# A minibinder on the strand and helices of a GDSL-like lipase

A tyrosine projects from a helix of the target, a GDSL-like lipase/acylhydrolase family protein from Micrococcales, offering a ring for packing and a hydroxyl for hydrogen bonding. A 94-residue minibinder covers this helix and pairs with a nearby target strand. All structures and binding effects described here are computed, not measured.

Target sequence: MRIAETVGAPRVVLSSIPPLDDAPELATELNSYLEDLAGEQGWEWVDAAAGLRDGERFAPGMASDGVHPTQEGARVIGEAVREAVSG

Starting binder: LRWYLRDANGRITEIPEADAAAPLEPGGIRFAVDPDGKVLVIQPDANSFIASGDPDPESLRRLARMASRDPEAVRRMVRRYIERALDRIARALQ

Backbone model:
């Protein structure tokens, strides 16, 4: 089902999830499933969490406890989404 | 962009952009809409795929074990959640 067709064709953008330091492989796998879903549905995919990662975990300064993004981490995601939408 | 949180019960509240990356409660999802209503951004996190009322590190480890043992089941669960959430968000925006 494509939501864009029912609402007069808005762009649908699916954004990546942040890392999980306690389960880094899980975050990677979920993002893979989400990206595949976007491709199947014709939605755009934005890896907004890319700037938060160092490998599969949070980069230094991006989370305080491996789960909660810092203000800097939140800013990185917001900027990535705005940039993708503004195109 | 205007950012919103939809919780597991379907309640929608507007949130500041600074909260756009904060961990979600189980079953919750964030979304954003541009001023013209032409773009809908959907932003889950891992907690989106956890049953409501189960918000602890063990729930994520259980999800991780499920993804390892039966990745196709987790893939179907993710698809089902996102498709339902998007449908409900789109209806709420009408």

## Around the tyrosine

The first trial is L1M/A67Q. Binder L1, at the chain tip, rests on target R82 and V85, while helical A67 grazes target L26 and E29. Should the pair be adopted, the target is predicted to be held more tightly. M1 keeps only V85, but Q67 lies against L26, E29 and the tyrosine, Y33, and hydrogen-bonds to the last two. Its long polar side chain plausibly explains the gain, although it is not tested alone. Both replacements enter the working design.

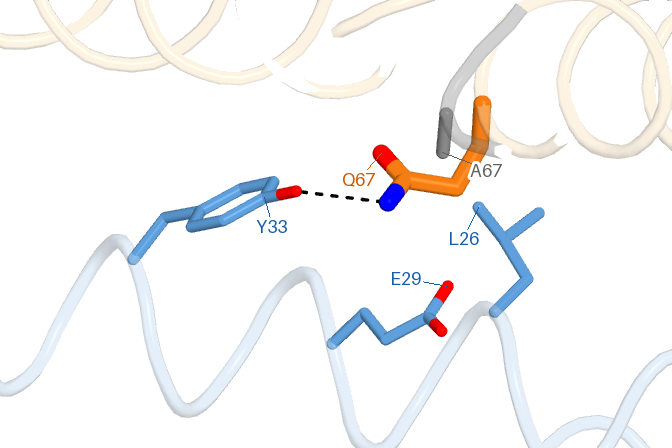
A67Q beside target L26, E29 and Y33, with the old side chain gray, the new one orange and target residues blue. Dashes in these pictures mark polar contacts in a single prediction; the text goes by what most predictions agree on, which may be fewer bonds.

## The pairing strand and its flanks

In E17K/Q43R, binder loop residue E17 starts with a salt bridge to target R82, and strand residue Q43 lies on target S15. With these installed, the binder is predicted to prove far inferior. K17 finds no lasting partner, while R43 adds target I77. Positive charge near R82, or arginine beside a nonpolar residue, may be responsible. The pair is dropped.

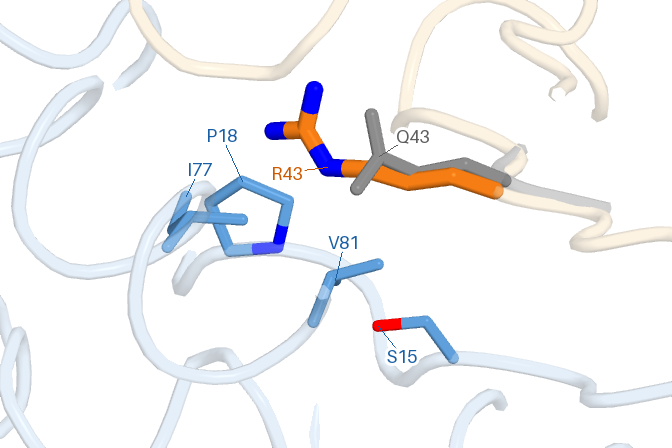
Q43R with target S15, P18, I77 and V81.

L40F/R75P alters binder L40, whose backbone pairs with target R11 and V13, and R75, which lies on target Y33 and bridges to E40. With both in place, predicted binding falls steeply. F40 preserves the pairing and adds target P10; P75 keeps Y33 without the bridge. Proline lacks an amide hydrogen and may strain the binder's second helix, but neither replacement is isolated or kept.

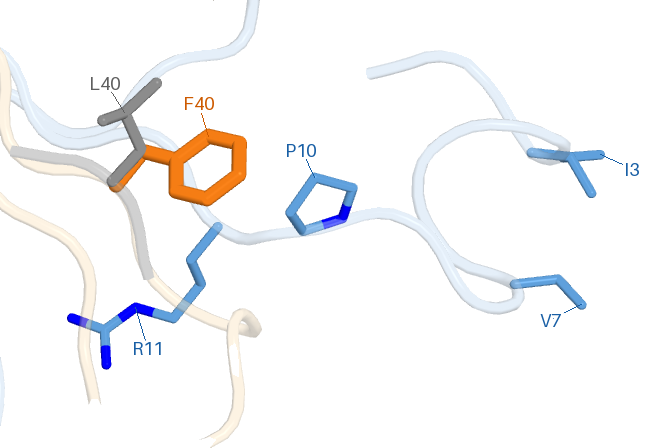
L40F with target I3, V7, P10 and R11.

## Along the target helix

A46M/V78F enlarges binder A46, a loop residue against target L20, and helical V78, against target Y33 and L34. Here is what it does: it sharply lowers predicted affinity. M46 adds target L26 and L30, while F78 trades Y33 for L30, and binder V74 also leaves Y33. The added bulk may crowd a face that already fits, and it is discarded.

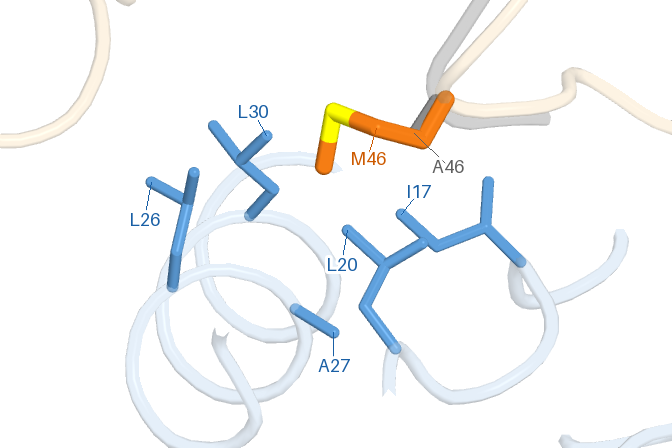
A46M among target I17, L20, L26, A27 and L30.

R75S/R91A removes two binder arginines: R75, on target Y33 and E40, and R91, which has no stable contact. In the model, this likely leaves complex formation unaffected. S75 still meets Y33 and A91 stays unengaged, so the lost salt bridge appears dispensable. The working design is unchanged.

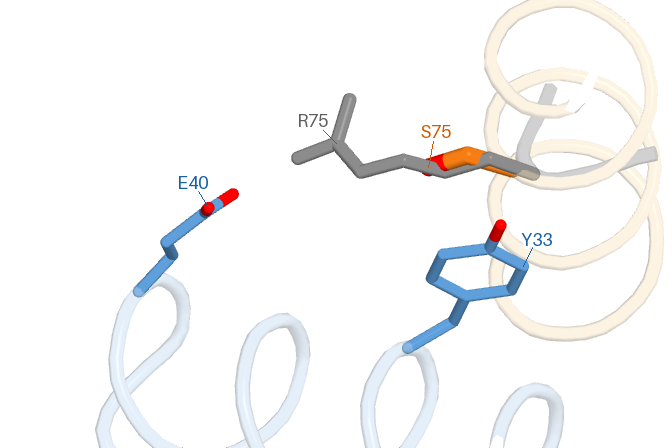
R75S near target Y33 and E40.

E17D/L63F shortens the binder's partner for target R82 and enlarges binder L63, which rests on target L26. Should it be adopted, the expected grip is about equally tight. D17 loses the bridge. F63 gains target L30 as binder F49 loses it, perhaps an even exchange. Neither replacement is retained.

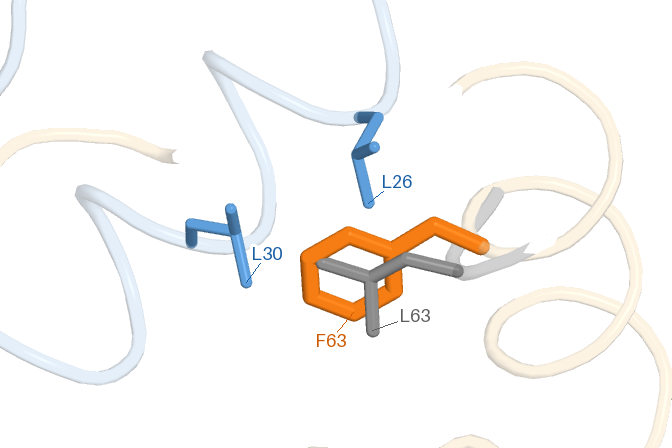
L63F against target L26 and L30.

R75I/E83R changes two residues of the second binder helix, R75 on target Y33 and E40, and E83 on target L37. With it installed, the model gives an inferior binder. I75 keeps Y33, R83 leaves L37 to hydrogen-bond with target Q41, and the backbone bond from binder P71 to Y33 disappears. A slight helix shift could explain the decline, and the pair is set aside.

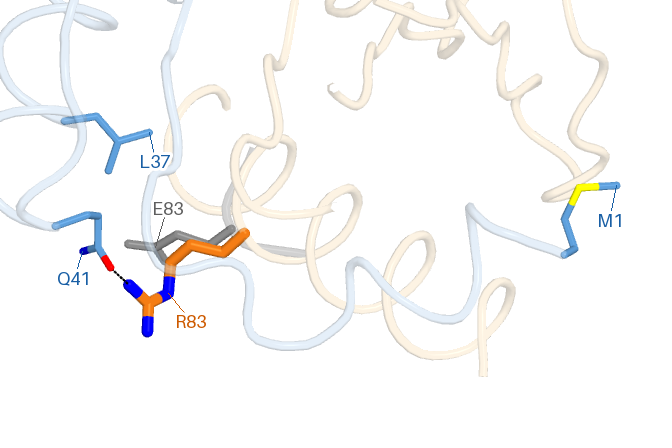
E83R near target M1, L37 and Q41.

D45I/V74Y replaces binder D45, which skims target I17 and P18, and V74, which sits on target Y33. With these in place, computed binding falls. I45 remains marginal, Y74 turns to target L30, and binder Q67 and P71 both lose their hydrogen bonds to Y33. The larger ring probably disrupts the fit around the tyrosine. The working design stands.

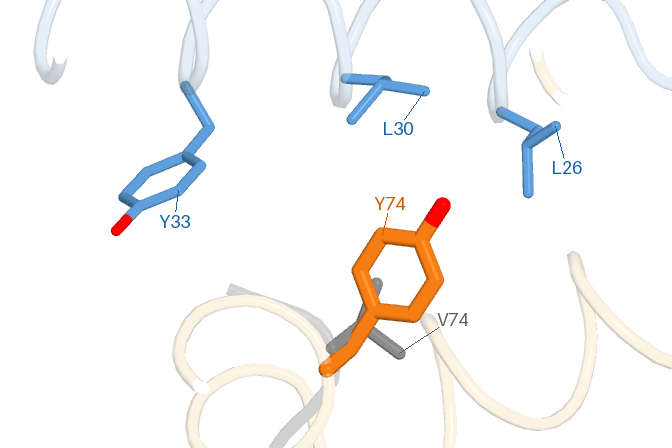
V74Y with target L26, L30 and Y33.

L24P/E83L involves binder L24, a loop residue without a lasting contact, and E83, on target L37. Its predicted effect is to raise affinity. P24 remains unengaged, while L83 settles against target Q41 and W43. Leucine should suit the tryptophan's surroundings better than a charged group, though proline may also help by stiffening the loop. Both join the working design.

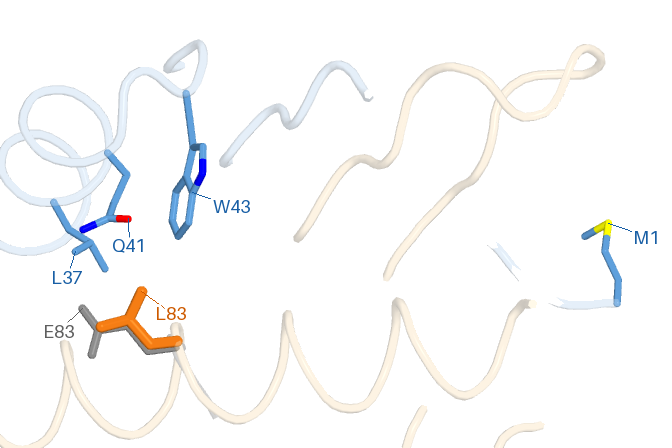
E83L with target M1, L37, Q41 and W43.

## The margins of the interface

W3F/Y4F changes the binder's first strand, where W3 touches target V81 and Y4 has no regular partner. The model suggests it likely leaves complex formation unaffected. Neither phenylalanine holds a target contact, implying that the tryptophan contributes little. The pair is not carried forward.

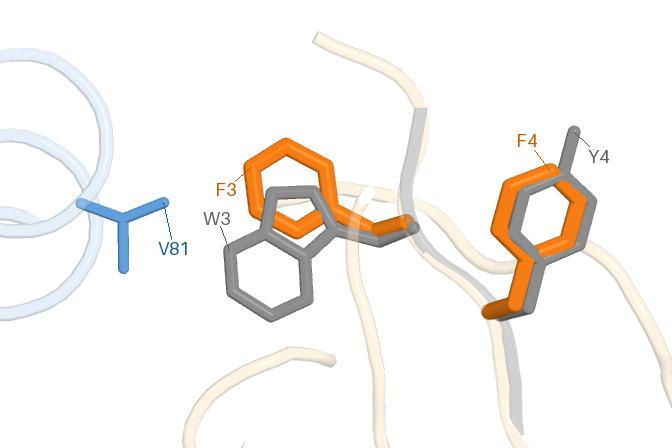
W3F and Y4F near target V81.

R75F/L93M replaces binder R75, on target Y33 and now bridged to D36, and L93, on target I3. Should it be adopted, the target is expected to be held more weakly. F75 keeps Y33, M93 only brushes target V7, and binder Q67 loses its hydrogen bond to target E29. Since serine was tolerated at 75, ring bulk or the change at 93 seems likelier to matter than lost charge. Both are dropped.

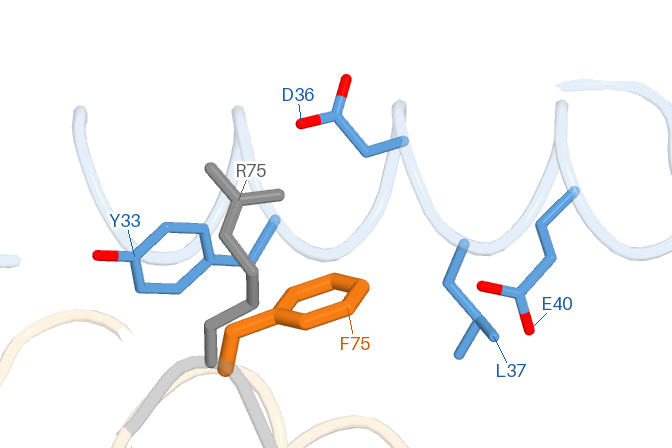
R75F beside target Y33, D36, L37 and E40.

E17D/A90K again shortens the binder glutamate facing target R82, and lengthens the unengaged binder A90. With it installed, the binder is predicted to be equivalent. D17 makes no bridge, K90 hardly reaches target V12, and nearby loop contacts reshuffle. The bridge again looks optional, and the working design stays.

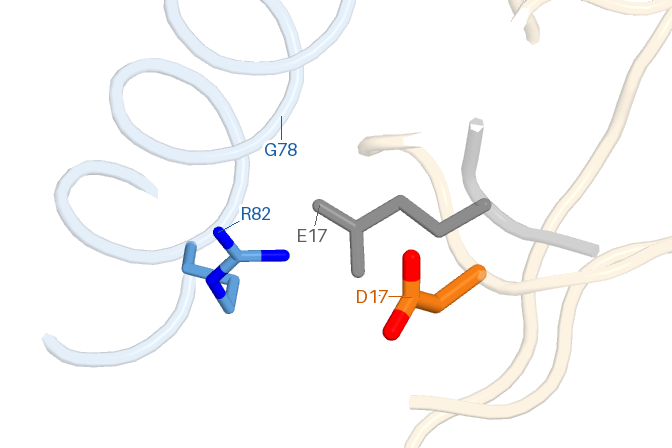
E17D near target G78 and R82.

## The sheet and adjoining loop

V39T/Q43A alters the binder's pairing strand, with V39 on target R11 and V85 and Q43 on target S15. With both in place, modelled binding stays level. T39, shaped much like valine, keeps both partners, while A43 scarcely meets S15. Position 43 apparently needs no long side chain. Neither is kept.

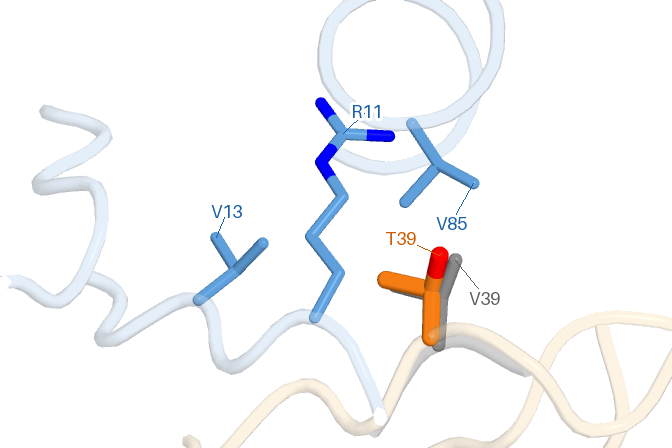
V39T with target R11, V13 and V85.

F49L/D87E changes binder F49, a loop residue on target L30, and D87, which has no consistent contact. Here is the computed effect: it lowers affinity. L49 still reaches L30 and E87 stays free, but binder P23 and L86 lose target V67 and V12, respectively. Leucine may fill the space less well, although the contacts give no clear explanation. The pair is discarded.

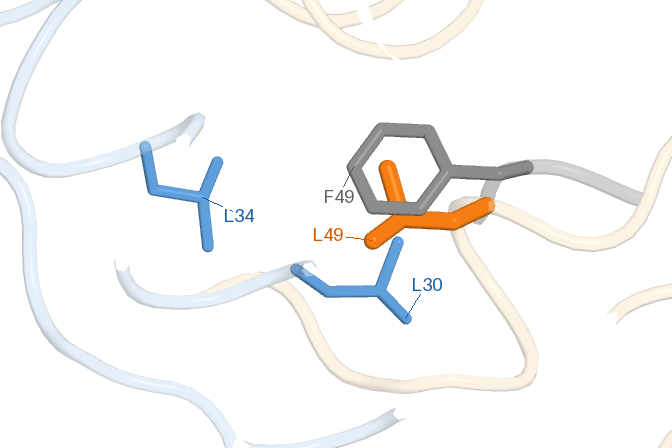
F49L near target L30 and L34.

I42Q/F49H makes two binder positions polar: I42, which covers target L14 and pairs by backbone with V13 and S15, and F49, on target L30. By prediction, it likely disfavors complex formation, and strongly. Q42 keeps the backbone bonds but leaves L14, and H49 loses L30. Polar groups probably suit these leucines poorly, and both replacements are dropped.

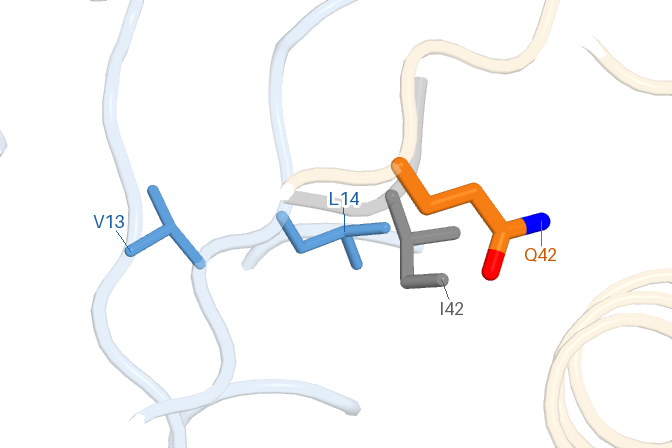
I42Q beside target V13 and L14.

A18D/I42R places charges at binder A18, which grazes target A74, and I42, on the target strand at L14. Should it be adopted, the predicted hold is far weaker. No reliable bound arrangement emerges, so new contacts cannot be assigned. Arginine against L14 is a plausible cause, consistent with the glutamine result, but D18 may contribute. Neither is kept.

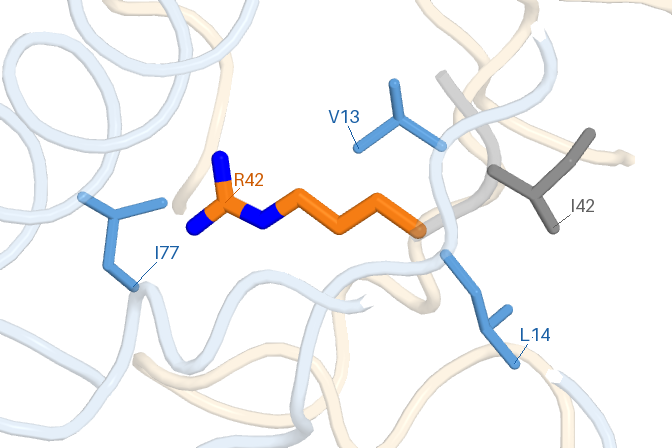
I42R, laid onto the earlier design's pose, with target V13, L14 and I77.

## The whole interface

The best design carries L1M/L24P/A67Q/E83L. It is predicted to bind better than the start, with a confidently modelled interface.

Final binder: MRWYLRDANGRITEIPEADAAAPPEPGGIRFAVDPDGKVLVIQPDANSFIASGDPDPESLRRLARMQSRDPEAVRRMVRRYILRALDRIARALQ

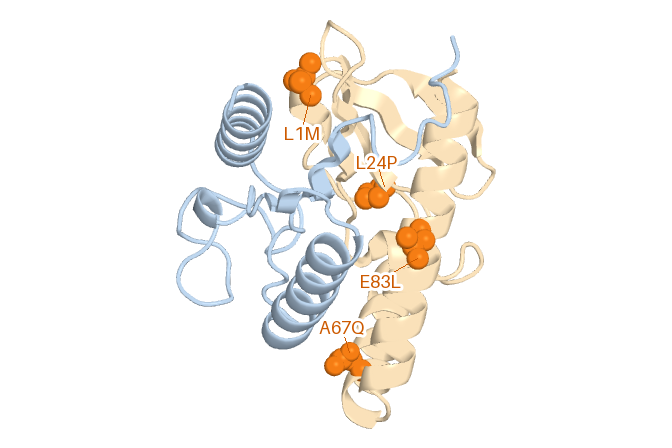
The final complex, with the target pale blue, the binder pale orange and side chains that differ from the start as orange spheres.

The predictions favor a binder strand whose residues 38, 40 and 42 pair with target R11, V13 and S15, with isoleucine at 42 over target L14 and phenylalanine at 49 over L30. Around target Y33, they favor glutamine at binder 67 and compact valines at 74 and 78. Near target W43, they favor leucine at binder 83, alongside the untested I82 and L86. These preferences are inferred from paired replacements.

The salt bridges from binder 17 and 75 appear optional, and positions 3, 39 and 43 tolerate some change. The predictions argue against polar or charged residues at 42, histidine or leucine at 49, large rings at 74 or 78, proline or bulky nonpolar residues at 75, and positive charges at 17 and 43 together.